User: An arginine on a loop stands out at the site where this nanobody meets its target, the twitching motility protein PilT from Bacteroidota.

The target is MEKVFVDTNIIIDLLAKREPFYKDAQDLFTLSDKKEINLCISALSFANAYYSIAKHHKEVDARKYLAKFKVLVTVLPLEDKSIELALASDFNDFEDGLQYFTAMDNDSDIIITRNKKDFKNSKIPVLTAGEYLKK

The starting nanobody is EVQLLESGGGEVQPGGSLRLSCAASGFTLGDNEMSWYRQAPGKQREWVSVIMSDGTTKYAESVKGRFTISRDNAKNTLYLQMSSLRAEDTAVYYCAKRKKELGDRGYYWGQGTLVTVKP

Predicted complex (target, then binder):
Amino acid sequence: MEKVFVDTNIIIDLLAKREPFYKDAQDLFTLSDKKEINLCISALSFANAYYSIAKHHKEVDARKYLAKFKVLVTVLPLEDKSIELALASDFNDFEDGLQYFTAMDNDSDIIITRNKKDFKNSKIPVLTAGEYLKK
Amino acid sequence: EVQLLESGGGEVQPGGSLRLSCAASGFTLGDNEMSWYRQAPGKQREWVSVIMSDGTTKYAESVKGRFTISRDNAKNTLYLQMSSLRAEDTAVYYCAKRKKELGDRGYYWGQGTLVTVKP
Repeated sequence: MEKVFVDTNIIIDLLAKREPFYKDAQDLFTLSDKKEINLCISALSFANAYYSIAKHHKEVDARKYLAKFKVLVTVLPLEDKSIELALASDFNDFEDGLQYFTAMDNDSDIIITRNKKDFKNSKIPVLTAGEYLKK
Repeated sequence: EVQLLESGGGEVQPGGSLRLSCAASGFTLGDNEMSWYRQAPGKQREWVSVIMSDGTTKYAESVKGRFTISRDNAKNTLYLQMSSLRAEDTAVYYCAKRKKELGDRGYYWGQGTLVTVKP
């Protein structure tokens, strides 16, 4: 089963129904629900998704939605090694660095993101949700 | 400081055309995902169109074939060319930039520009 790592934005796209990305996010999580892929996220992504949803989408109960969502994914630990590597890296966004090294440490096969430029030097293939779904 | 200033709204007849502009400052527009949203009276804000940093564009079904998103990276300006306008296109149109801040993955919004399609 392919290990597919998704960044925090993909989670928020699904839970807050953000167009035009919502449909592709929904299809990815449907594949995980069907056990066709191993959808992986960083433990950090839960904290960041919660605060972003709570701040910008007050119409949803962030904890309730995240609890339902958690059963669809494999949560990867954020470890000291990943923090050390991210601190030494040149990622423009520190969270992206933490996510990248978490994906690397856990042998992820693919990273899914909205903007591939954020992971331009990745050693793991980087795709949008739509690109992954078409392959 | 991120600033987004929309302009180009106004009154137009059905079937008419308008071009909206969004002057951006505090960031490089061409390096960022940029979107247009709209909000009709009494309705929730809805997505209209997006241009990705790589130039890829997408449109809501209700505007496909009638609206074109574009940008001028030298002027740091986003555009929405609207044609074949209809009464249901009447709304305040907003330019949006994705935030990429720790714990904050929402959007920056402009103040909006009103488009009114009158019979």

What surrounds that arginine?

Expert: It is the target's R114, which pairs with binder E33, hydrogen-bonds to binder Y107 and lies close to binder R98. The nanobody's CDR3 spreads over a highly charged surface, while its CDR2 rests against target P20 and F21. Numbering is sequential along each chain, with no antibody scheme. All structures and binding effects here are computed predictions, not measurements.

User: What does M52→H do in CDR2?

Expert: The mutant ranks far worse than the starting design. The methionine lies against target F21, and a flexible, nonpolar chain probably suits that ring better than polar histidine. The mutant cannot be placed reliably, so its contacts are unknown.

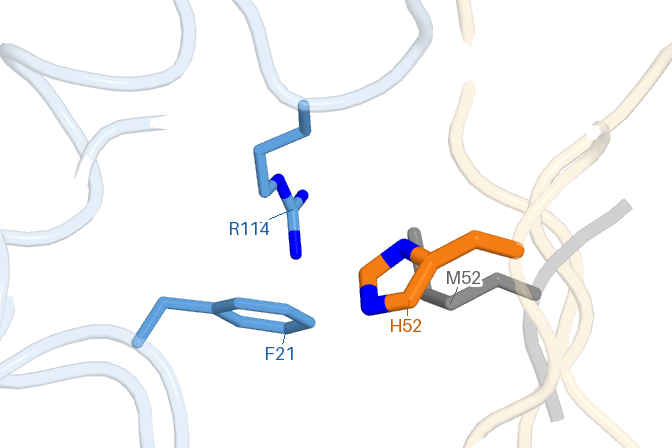
M52→H near target F21 and R114, with the old side chain gray, the new one orange and target residues blue. Throughout, dashed lines are the polar contacts of just the one model drawn; only those that persist from model to model count as bonds in the text.

User: And G103→N in CDR3?

Expert: It ranks worse. The glycine only grazes target N48, Y51 and S52. There may be little room for a side chain, though the mutant's position is too uncertain to show that.

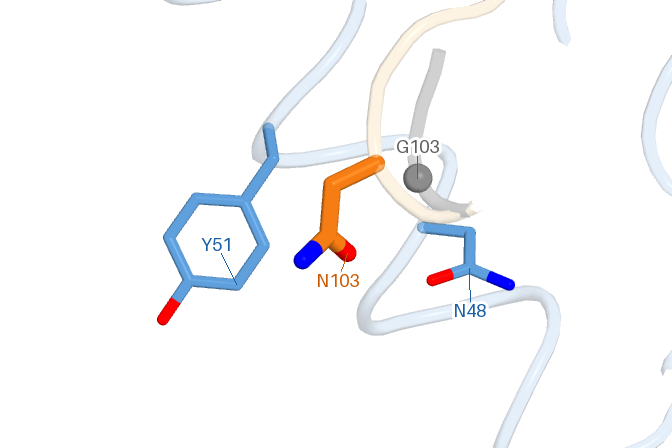
G103→N beside target N48 and Y51.

User: How does its neighbour fare with D104→T?

Expert: Far worse. The aspartate forms a salt bridge with target K55 and a hydrogen bond to H56. No dependable model of the mutant emerges, but neutral threonine cannot supply that charge pairing.

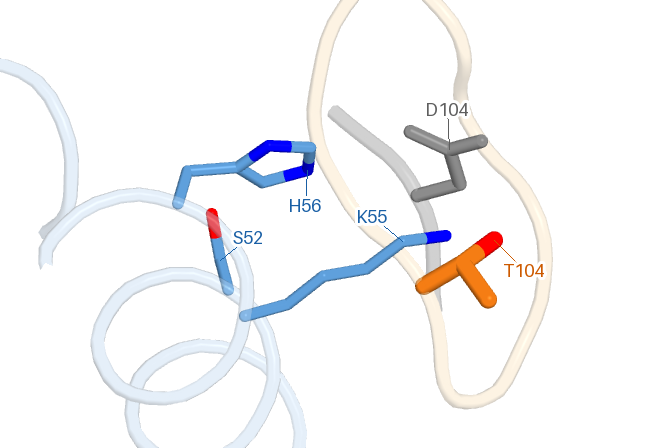
D104→T with target S52, K55 and H56.

User: What about K99→F, also in CDR3?

Expert: This ranks worse. The lysine sits near target K55, so removing its positive charge might have been expected to help. With the phenylalanine's placement unresolved, the contacts do not explain the result.

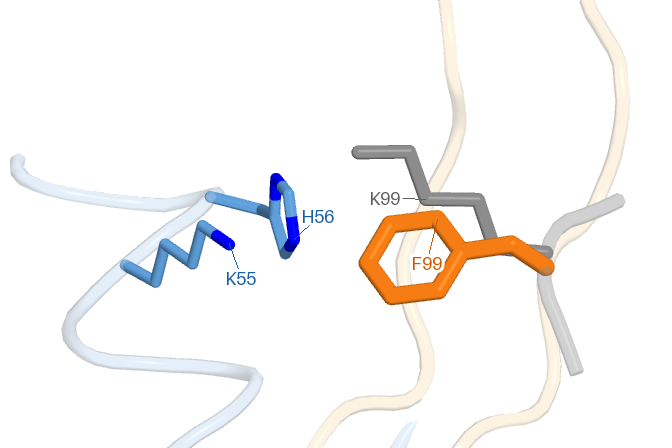
K99→F near target K55 and H56.

User: What happens with D104→N?

Expert: The ranking is worse. Asparagine keeps aspartate's size and can still hydrogen-bond, which suggests that the negative charge facing target K55 matters. How this mutant docks is uncertain.

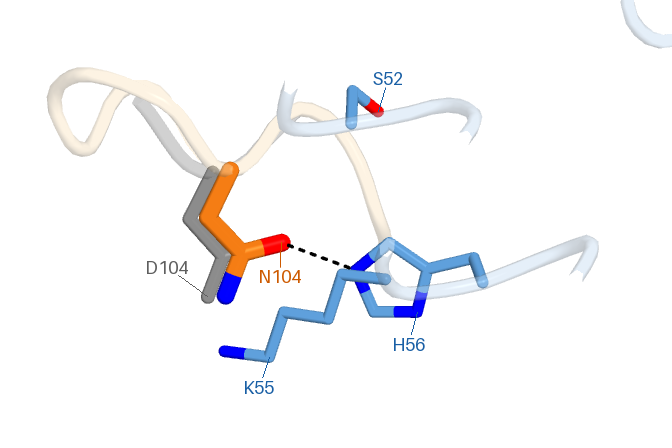
D104→N with target S52, K55 and H56.

User: And R98→E, near the start of CDR3?

Expert: It ranks far better and becomes the parent sequence. The arginine pairs with target D118 but sits close to positive R114. Glutamate gives up that pairing and forms salt bridges with target R114 and R18, while binder R105 gains a hydrogen bond to target N9. Turning repulsion into attraction apparently outweighs the new proximity to the target's negative D13.

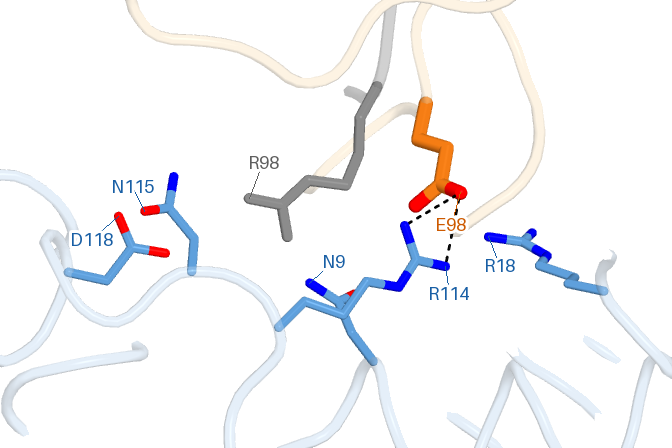
R98→E among target N9, R18, R114, N115 and D118.

User: With E98 in place, what does G103→P do?

Expert: That mutant ranks far worse. In the parent sequence, the glycine backbone now hydrogen-bonds to target N48 and S52. Proline leans on target Y51 instead, and binder E98 loses its salt bridges. Proline's rigid ring and missing amide hydrogen probably disrupt the loop's fit.

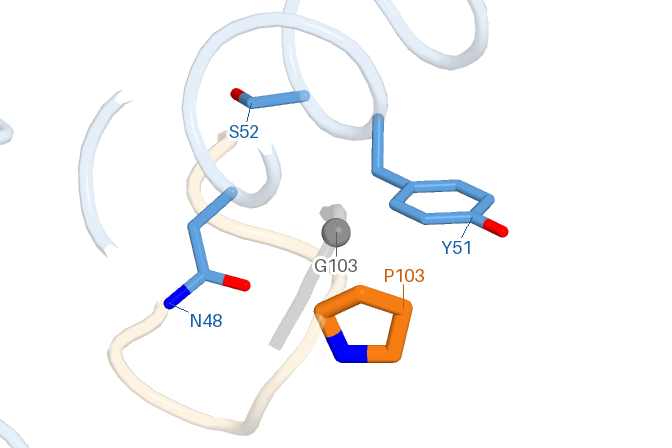
G103→P beside target N48, Y51 and S52.

User: How does E98→D compare?

Expert: It comes out far worse. Aspartate still pairs with target R18 and R114, but the nanobody shifts, breaking the links from binder K100 to target D118 and from binder G103 to target N48. The shorter side chain may reach the arginines only at the expense of the rest of the loop.

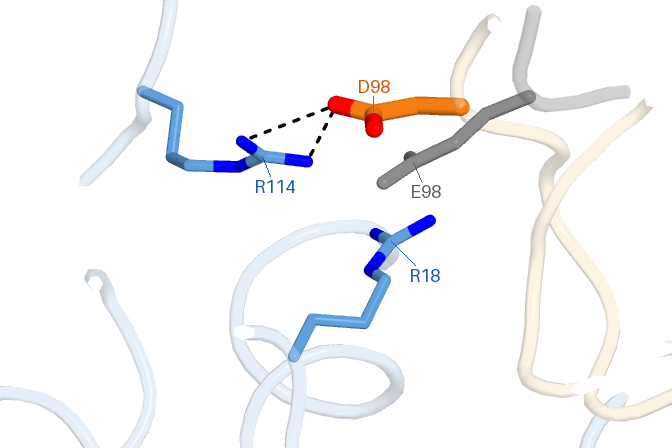
E98→D with target R18 and R114.

User: What about G106→R in CDR3?

Expert: Far worse than the parent sequence. The glycine just brushes target R18, S52 and H56. Arginine presses against H56 but brings a positive charge near R18. The nanobody moves and its E98 loses its salt bridges, so both bulk and repulsion are plausible causes.

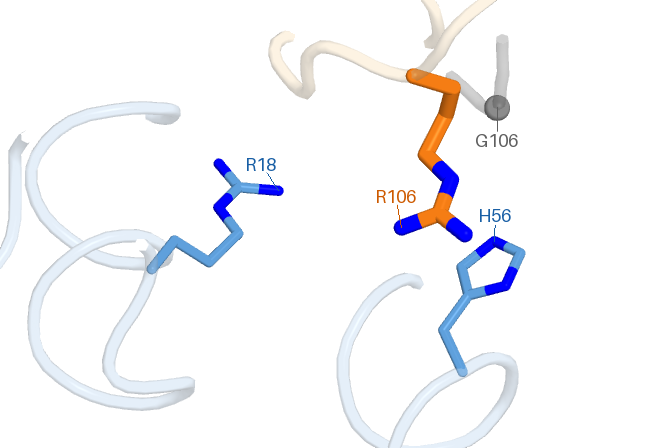
G106→R near target R18 and H56, with the old binder laid onto the new pose.

User: And R105→Q, next door?

Expert: It ranks worse. The arginine lies along target T8, I12 and S52, hydrogen-bonds to N9 and pairs with E95. Glutamine stays against T8 and I12 but loses the bonds to N9 and E95, plus a backbone bond to target R18. Filling the space seems to be only part of the job.

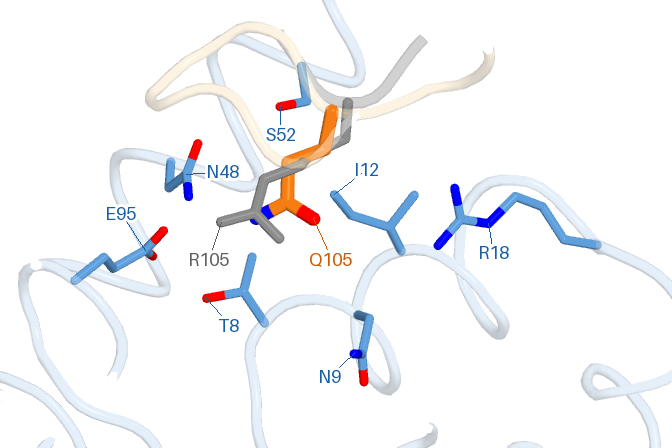
R105→Q among target residues including T8, N9, I12 and E95.

User: In CDR2, what does S53→D do?

Expert: The ranking is essentially unchanged, so the parent sequence keeps serine, which hydrogen-bonds to target N115. Aspartate instead bonds to the backbone of target K116 and K117, and binder D54 pairs with K116, but binder K100 loses its salt bridge to target D93. The gains and losses may cancel.

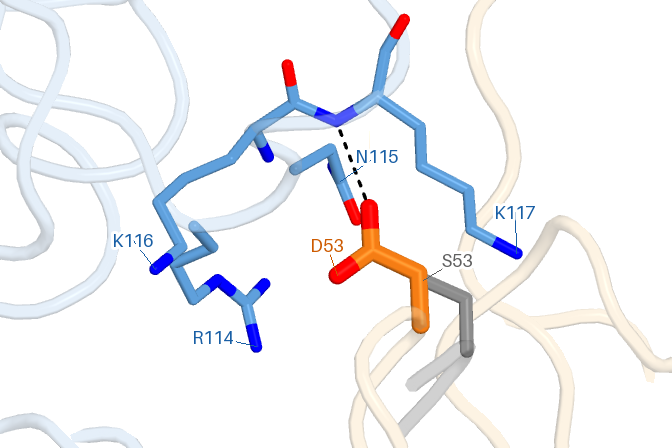
S53→D beside target R114, N115, K116 and K117.

User: How does R105→E fare?

Expert: This mutation ranks far worse. Glutamate retains the packing against target T8, I12 and S52 and the backbone hydrogen bonds. However, it loses the bond to target N9 and puts a negative charge beside E95. That repulsion likely explains why it costs more than neutral glutamine.

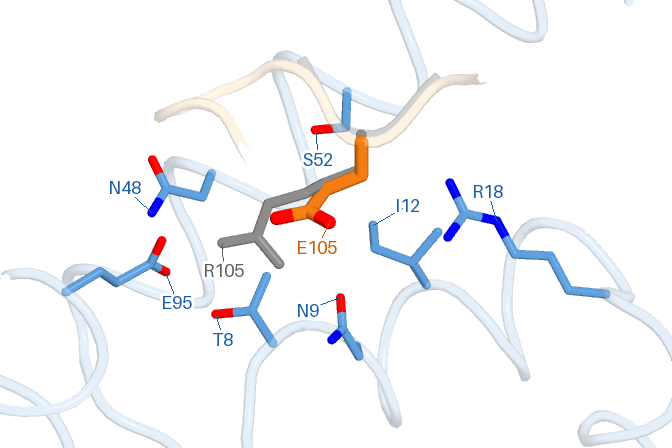
R105→E among target residues including T8, I12, S52 and E95.

User: What about G103→V?

Expert: Valine ranks far worse. Like proline, it trades the backbone bonds to target N48 and S52 for contact with Y51, and binder E98's salt bridges disappear. Since asparagine also does worse, the position probably depends on glycine's small size or backbone freedom.

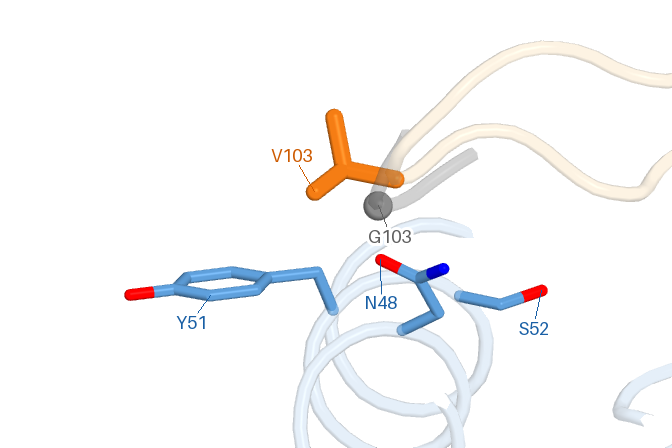
G103→V beside target N48, Y51 and S52.

User: And K58→Y in CDR2?

Expert: The mutant ranks better, and Y58 joins E98 in the parent sequence. Lysine and tyrosine each rest on target P20, so no new partner explains the gain. Aromatic rings often stack well on proline, and tyrosine may simply cover it better.

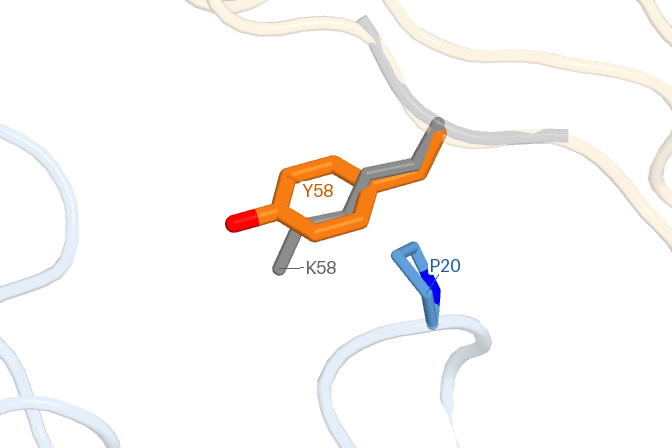
K58→Y against target P20.

User: What does R105→Y do from there?

Expert: It ranks worse. Tyrosine fits against target T8, N9, I12 and N48, but offers E95 a hydrogen bond in place of arginine's salt bridge. Binder E98 also loses its pairing with target R18. The ring's packing apparently cannot make up for the missing charge.

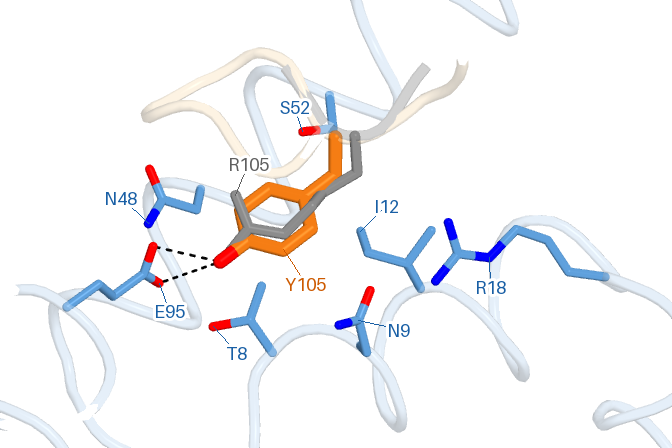
R105→Y among target residues including T8, N9, I12, N48 and E95.

User: How about D104→L?

Expert: Leucine ranks far worse. It hardly reaches target K55, and the salt bridge there and the hydrogen bond to H56 are gone. Binder G103 and R105 also lose backbone bonds. Together with threonine and asparagine, this points to a need for negative charge here.

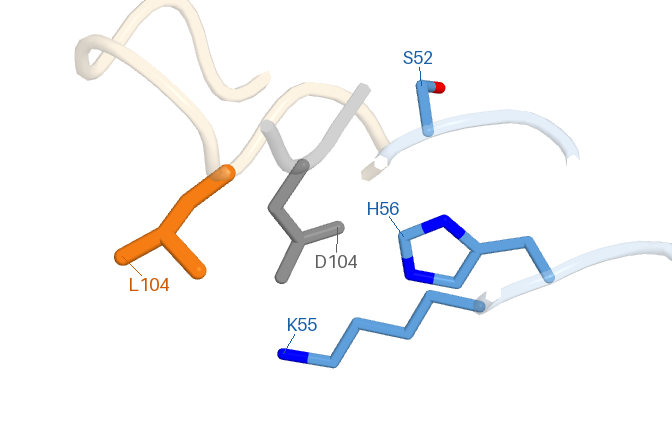
D104→L with target S52, K55 and H56.

User: Which design is best overall?

Expert: R98→E/K58→Y, which ranks far better than the start and has a confidently predicted interface.

Its sequence is EVQLLESGGGEVQPGGSLRLSCAASGFTLGDNEMSWYRQAPGKQREWVSVIMSDGTTYYAESVKGRFTISRDNAKNTLYLQMSSLRAEDTAVYYCAKEKKELGDRGYYWGQGTLVTVKP

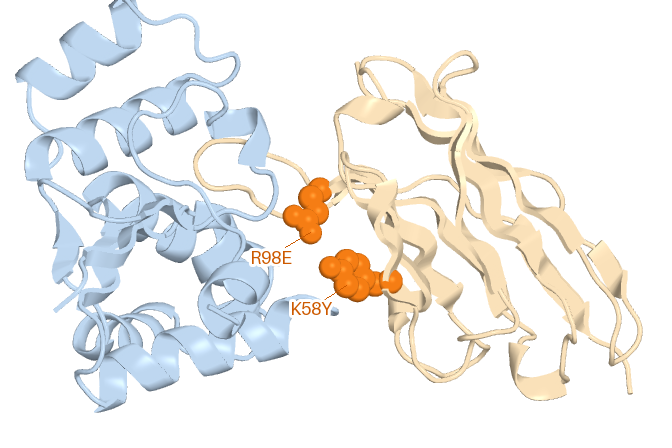
The final complex, with the target pale blue, the binder pale orange and the R98→E/K58→Y side chains as orange spheres.

User: So what does this target want from a binder?

Expert: The predictions favor a CDR3 that matches the target's charges locally. That means glutamate at binder position 98, long enough to reach target R18 and R114 without moving the nanobody, aspartate at 104 for target K55 and H56, and arginine at 105, which combines packing along target T8 and I12 with a salt bridge to E95. Binder K100, facing target D93, D96 and D118, and binder E33, facing target R114, fit the same pattern, though no mutant tests them.

In CDR2, the predictions favor tyrosine at 58 over target P20 and methionine at 52 against target F21, while 53 accepts serine or aspartate. They disfavor replacing the binder's glycine at 103, putting arginine at 106 or phenylalanine at 99, shortening the acid at 98, and removing the charge at 104 or 105, especially by making 105 acidic.